Shaping a small binder against a DUF6318 protein

A tryptophan on a strand is the most distinctive residue of this site on a DUF6318 domain-containing protein from Actinomyces. Its broad indole ring offers a binder a nonpolar surface, alongside a second tryptophan and several glycine-containing loops. The binder studied here was a helical miniprotein of 80 residues. All structures and changes in binding described below were predicted by computation, and none was measured.

Target sequence: MDEESARGATGSVQYFLELYRYAYMTGDTTELAAMSEDGCVFCNSVVDRVNQLHKDGGWAQKWDQTVTNVRYYDKLEGYDYSRIEATIDYGEMTSYSGGTWKATTVPPTEGQKIRFAIRYTNGRWMIREGEVLS

Starting binder sequence: NDFRRLAREILDVFDEVRRRDPRAKAADYLEALERFIERKEGEEREAAEALLRQLKDLSEDEFFAFYRNLRRNRPNLEAN

The predicted pose of the binder on its target:
Amino acid sequence: MDEESARGATGSVQYFLELYRYAYMTGDTTELAAMSEDGCVFCNSVVDRVNQLHKDGGWAQKWDQTVTNVRYYDKLEGYDYSRIEATIDYGEMTSYSGGTWKATTVPPTEGQKIRFAIRYTNGRWMIREGEVLS
Amino acid sequence: NDFRRLAREILDVFDEVRRRDPRAKAADYLEALERFIERKEGEEREAAEALLRQLKDLSEDEFFAFYRNLRRNRPNLEAN
């Protein structure tokens, strides 16, 4: 969503979460990185993990994920970014390590909360940072 | 236990499909992978079947993103 509004920001975070899963499935981090600010530690960590997984032929199974709640917080005085808290249910996640194709399975997680710092820049929302709260 | 060789063989199967028909659909690649798997046994067959199940769940665009990335990483699959 390219609107400078709470709806546009919410859509952008949901799209980021779709790109997160897409990157793990395919190894293609291009679109995820394109909506991430250079200083986003969370985003860079994801890119690095995906690249590490895929460089030797590893891959991740598509997992179930559902955004069950999203709350938008407008910019605070003196700050140039907004915040979104997303609540997400994740199904079982299985990945196959590079080189060995050993399966590693993470059990389902319900109600995981992630806070995103986002800002509208040049006609679109950019992820400034992400933080797993629970 | 070193499945880098298996991944290289699968990439070779895909590259042959692409070479014969640059406009081949993901389904054509998956058909070729199925035939490759028929010639495998044991752990290699099991691993290749796991990958096939994943690739069958991908959209056309997702499959080709996976394939391009595997091609890009080919040098790492040839390591000792």

In the starting model, the binder's Phe3, Leu6, Ile10, Ala47 and Leu51 gathered around that tryptophan, target Trp101. The binder's third helix lay against the second one, Trp59, and its fourth helix ran past target Tyr22, Thr26, Gly27 and His54 to Asp56. Mutations were always made in the binder, and each design was compared with the best so far, called the reference.

Asn69His greatly reduced predicted binding. Asn69, in the fourth helix, had rested against target Gly27. Histidine kept that contact, hydrogen-bonded to the glycine's backbone and reached target His54. The added contacts do not explain the loss, though a ring may fit poorly so close to the target's main chain.

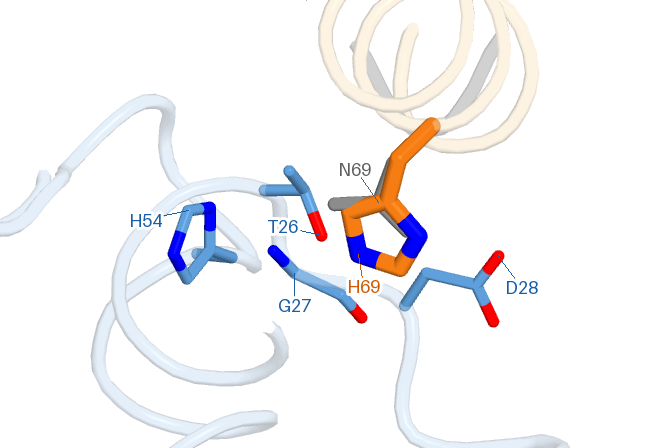
Asn69His beside target Thr26, Gly27, Asp28 and His54, with the old side chain gray, the new one orange and the target's residues blue. Dashes in these pictures mark polar contacts in a single prediction; the text counts only contacts that most of the models share.

With Leu58Phe, predicted binding improved. From a binder loop, leucine had only grazed target Met25, whereas phenylalanine lay against both Met25 and Thr26. The larger ring probably covered nonpolar surface that leucine could hardly reach. Binder Phe3 also shifted toward target Tyr96 and Ser97, while Ala47 and Leu51 left target Trp101. This design became the reference.

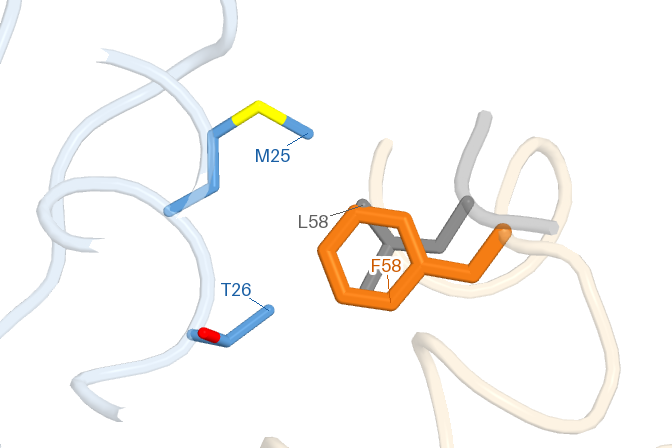
Leu58Phe with target Met25 and Thr26.

Phe3Trp/Glu44Asn/Asn73Glu left predicted binding much reduced. Near the binder's amino terminus, Trp3 stayed on target Trp101 but lost Tyr96 and Ser97, and Asn44 gave up the glutamate's contact with Trp101. In the fourth helix, Glu73 traded a hydrogen bond to the backbone of target His54 for one to that of Asp56, bringing two negative charges together. Repulsion is plausible, but no single mutation can be blamed.

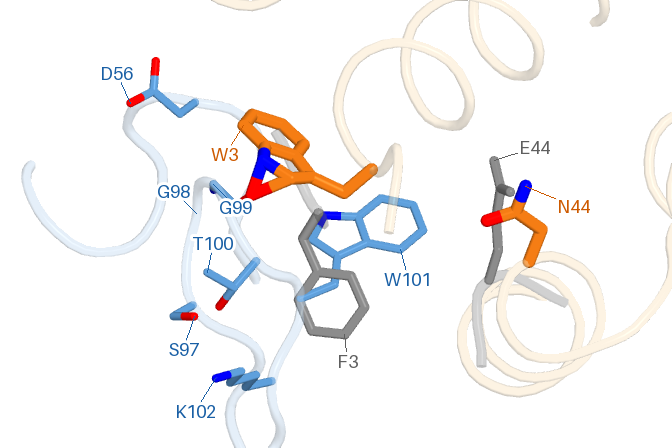
Phe3Trp and Glu44Asn with target Asp56 and the stretch from Ser97 to Lys102.

Asn69Asp sharply reduced predicted binding. Where asparagine had met target Gly27, this variant yielded no reliable bound arrangement. Aspartate is about the same size, but replaces a hydrogen-bond donor with a negative charge, probably unwelcome near backbone carbonyls and target Asp28. Together with the histidine result, this suggested a need for a compact, neutral side chain.

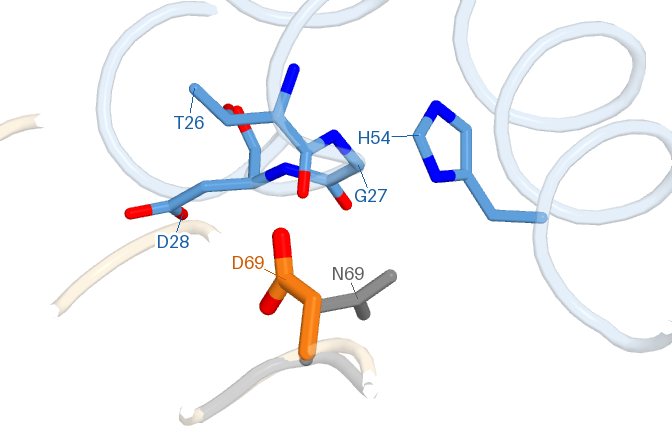
Asn69Asp, laid onto the earlier design's pose, with target Thr26, Gly27, Asp28 and His54.

Predicted binding was reduced by Phe66Leu. Both side chains touched target Thr26 from the fourth helix, but distant contacts rearranged, with binder Phe3 leaving target Tyr96 and Ser97. An aromatic ring may support the fit here better than a smaller, branched side chain.

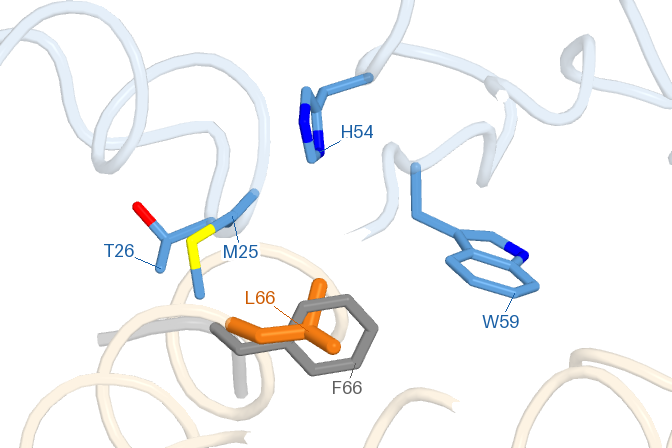
Phe66Leu among target Met25, Thr26, His54 and Trp59.

Leu51Tyr/Ala65Ile/Asn76Glu brought a large reduction in predicted binding. Tyr51, in the third helix, added target Trp101 to leucine's contact with Trp59. In the fourth helix, Ile65 met target Asp28 where alanine had met Thr26, and Glu76 stayed on Lys55 but approached Asp56. A nonpolar group beside a carboxylate and a pair of like charges could both be costly, although their effects were not separated.

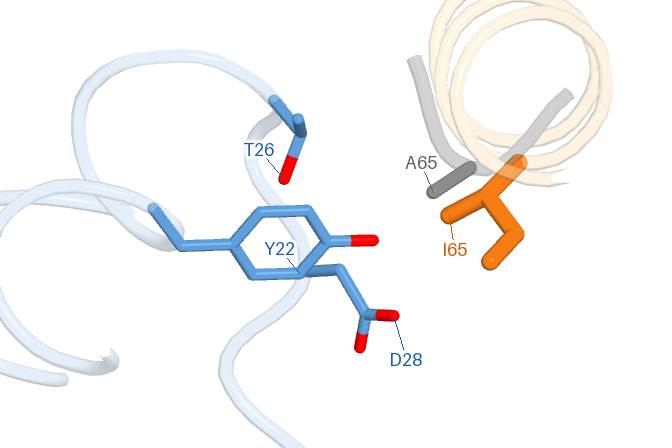
Ala65Ile with target Tyr22, Thr26 and Asp28.

For Asn1Gly/Phe58Leu/Asn69Phe, predicted binding was again heavily reduced. In the reference, the backbone of Asn1 had bonded to target Trp101, Phe58 had covered Met25 and Thr26, and Asn69 had met Gly27. The variant could not be placed on the target with confidence. Undoing a helpful mutation and putting another ring at position 69 were both likely contributors.

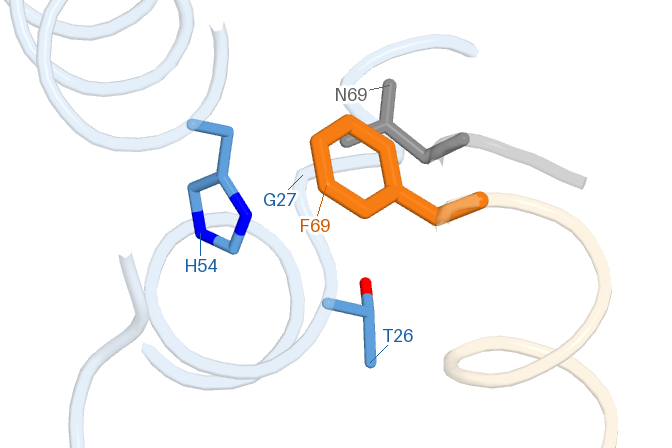
Asn69Phe with target Thr26, Gly27 and His54.

Asn73Ser reduced predicted binding. The asparagine had hydrogen-bonded to the backbone of target His54 and leaned on Lys55. Serine scarcely reached either, and binder Asn76 lost its contact with Lys55 as well. Serine can form hydrogen bonds, but was apparently too short to span this gap.

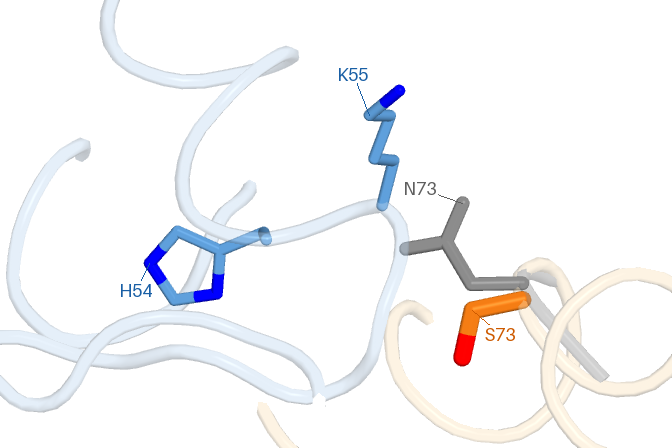
Asn73Ser with target His54 and Lys55.

Glu62Leu reduced predicted binding by a wide margin. Glutamate, in the fourth helix, had touched target Tyr22; leucine kept that contact and added Thr26, while binder Phe3 lost a backbone hydrogen bond to target Thr100. These changes hardly account for so large an effect. The position may be better suited to a polar side chain.

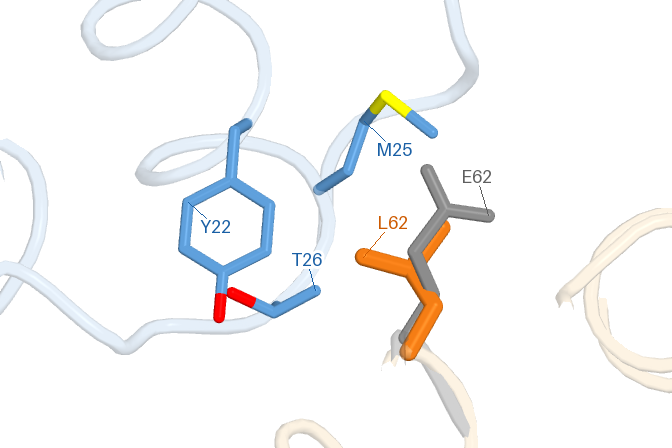
Glu62Leu with target Tyr22, Met25 and Thr26.

Arg18His/Asp28Glu/Phe66Tyr improved predicted binding. Binder positions 18 and 28, in the first and second helices, had no lasting contact with the target before or after. Tyr66 kept an aromatic ring on target Thr26, and binder Asn76 gained a hydrogen bond to target Asp56. Tyrosine was the only new residue at the interface, but the others could have acted through the fold, so the credit belongs to the set. All three were carried into the new reference.

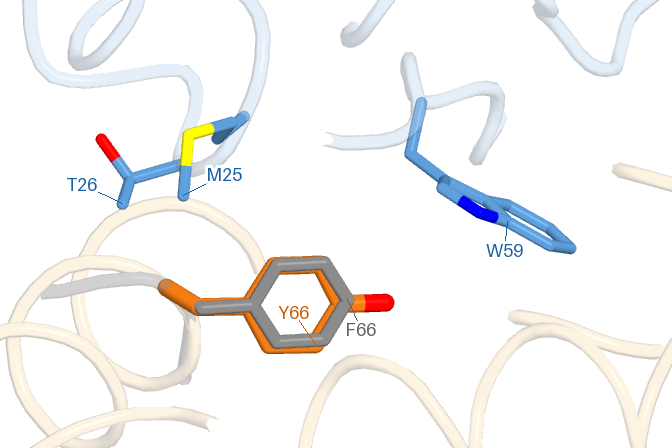
Phe66Tyr with target Met25, Thr26 and Trp59.

Glu44Trp left predicted binding essentially unchanged. Glutamate had touched target Trp101 from the third helix, while the new tryptophan found no stable partner. The original contact was probably worth little, and the mutation was not kept.

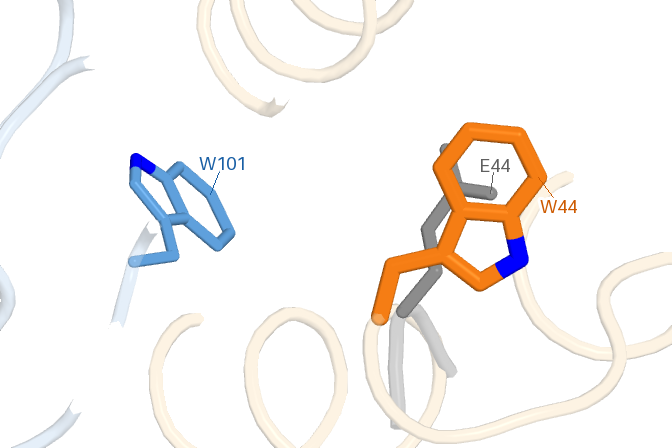
Glu44Trp and target Trp101.

Predicted binding improved with Gln54Ala. In the third helix, glutamine had hydrogen-bonded to the backbone of target Ala60 and Lys62 and touched Gln61. Alanine gave up those bonds and sat against Trp59 and Gln61. Binder Arg4 also lost its salt bridge to target Asp56, while Phe3 gained a backbone hydrogen bond to target Gly99. A methyl group may let the helix settle more comfortably, and polar bonds often only repay the cost of displacing water. This design became the reference.

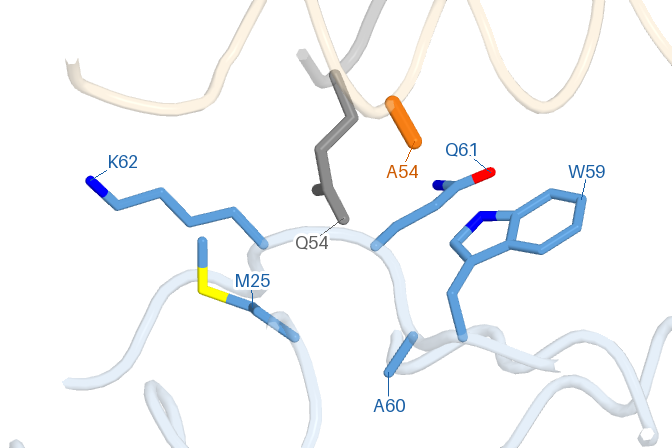
Gln54Ala with target Met25 and Trp59 to Lys62.

Ala54Met strongly reduced predicted binding. Methionine kept alanine's contacts with target Trp59 and Gln61 and extended to Met25, but binder Phe3 lost its bond to target Gly99 and Ala47 left Trp101. Since alanine outperformed both a long polar and a long nonpolar side chain, small size seems to be what mattered.

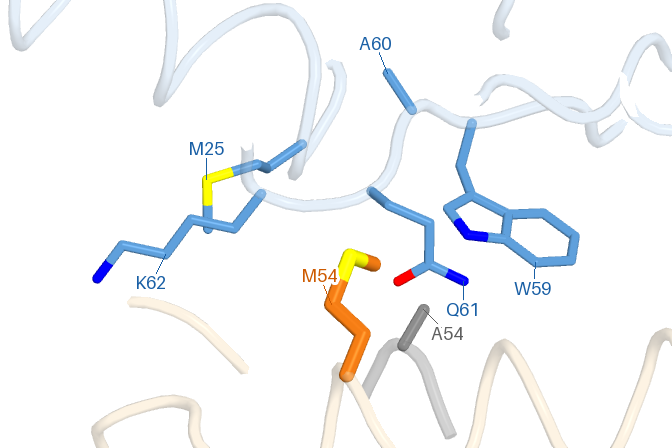
Ala54Met with target Met25 and Trp59 to Lys62.

After Leu6Phe, predicted binding was about the same. From the first helix, leucine had touched target Trp101, and phenylalanine reached Trp59 too. However, binder Ala54 came away from Trp59 and Phe3 lost its bond to target Gly99, so gains and losses may have cancelled. Leucine was retained.

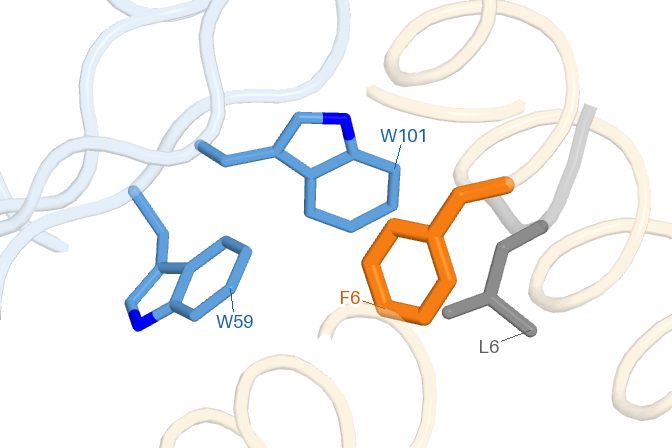
Leu6Phe with target Trp59 and Trp101.

Leu77Phe made no appreciable difference to predicted binding. Near the end of the fourth helix, leucine had rested on target Asp56, and the ring added Gly57. This polar loop probably offers little reward for more nonpolar bulk, and the reference stood.

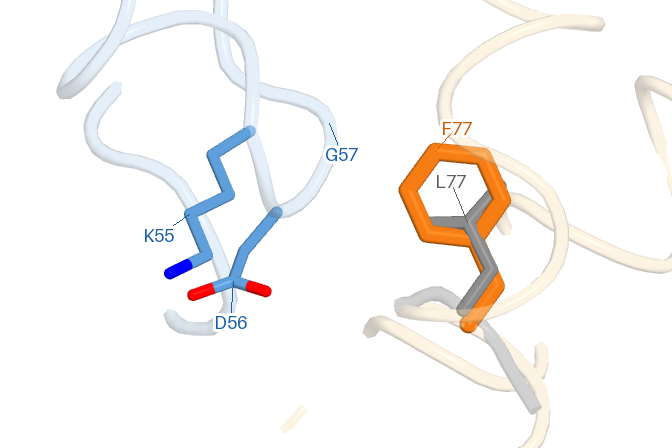
Leu77Phe with target Lys55, Asp56 and Gly57.

With Glu62Ser, predicted binding was effectively unchanged. By now the glutamate lay against target Tyr22 and Met25 and formed a salt bridge with target Lys62. Serine lost the bridge and only brushed the surface, so those contacts appeared dispensable. Tolerance of serine but not leucine fits a preference for polarity, although the two were tested in different references. Glutamate stayed.

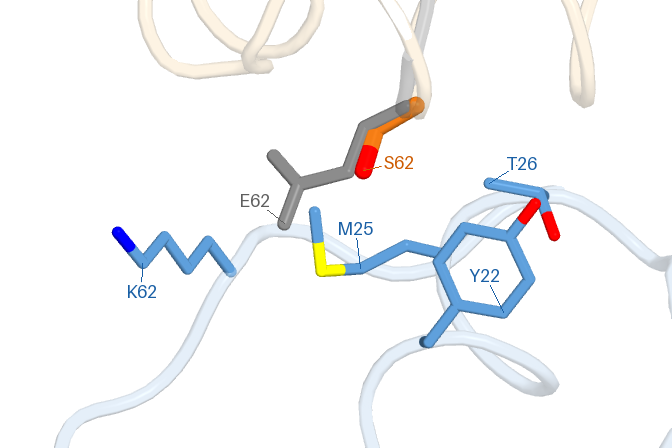
Glu62Ser with target Tyr22, Met25, Thr26 and Lys62.

Asn1Gln did not noticeably alter predicted binding and was not kept. Both amides merely skimmed target Gly99 and Thr100, so an extra methylene at the tip of the chain presumably had little to act on.

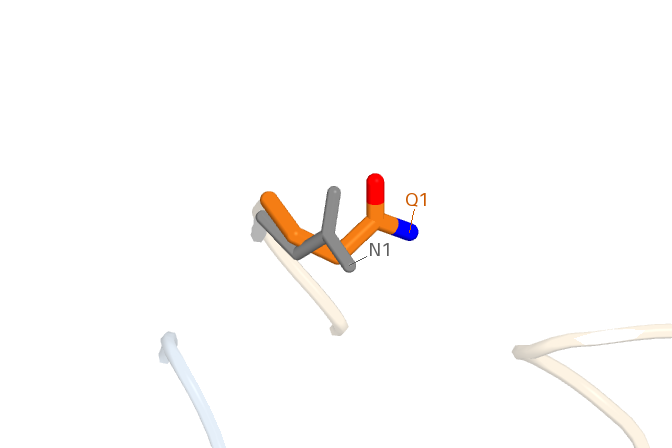
Asn1Gln, with no target residue close enough to be drawn.

Asp57Pro also left predicted binding about where it was. Aspartate, at the end of the third helix, had been in marginal contact with target Lys62, and proline made no steady contact. Binder Ala54 left target Gln61, and binder Glu62 lost its salt bridge, again suggesting that this charge pair contributed little. The mutation was not adopted.

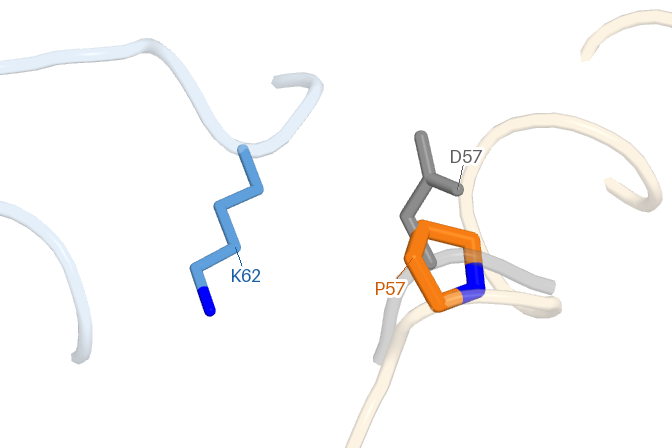
Asp57Pro and target Lys62.

The best design overall therefore carried Arg18His/Asp28Glu/Gln54Ala/Leu58Phe/Phe66Tyr. Its predicted binding was greatly improved over the start, and its interface was modelled with confidence.

Final binder sequence: NDFRRLAREILDVFDEVHRRDPRAKAAEYLEALERFIERKEGEEREAAEALLRALKDFSEDEFFAYYRNLRRNRPNLEAN

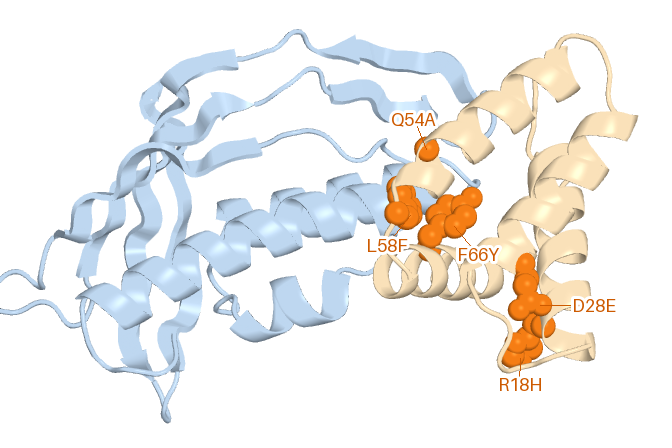
The whole final complex, with the target pale blue, the binder pale orange and the side chains that differ from the start as orange spheres.

The predictions favor a binder that covers target Trp101 with nonpolar residues, here Phe3, Leu6, Ala7 and Ala47, and meets target Trp59 with Leu51 and a small side chain at position 54. Against target Met25 and Thr26, they favor aromatic rings at binder positions 58 and 66. Along the fourth helix they favor neutral amides, with Asn69 against target Gly27 and Asn73 reaching the backbone of target His54, while binder position 62 appears to need polarity more than charge.

The predictions argue against long side chains at binder position 54, a ring or negative charge at 69, a shortened side chain at 73 and leucine at 62. Less certainly, since the evidence came from combined mutations, they disfavor acidic residues near target Asp56. Extra bulk at binder positions 6, 44 and 77 earned nothing, and across these designs, adding contacts was an unreliable guide to improved predicted binding.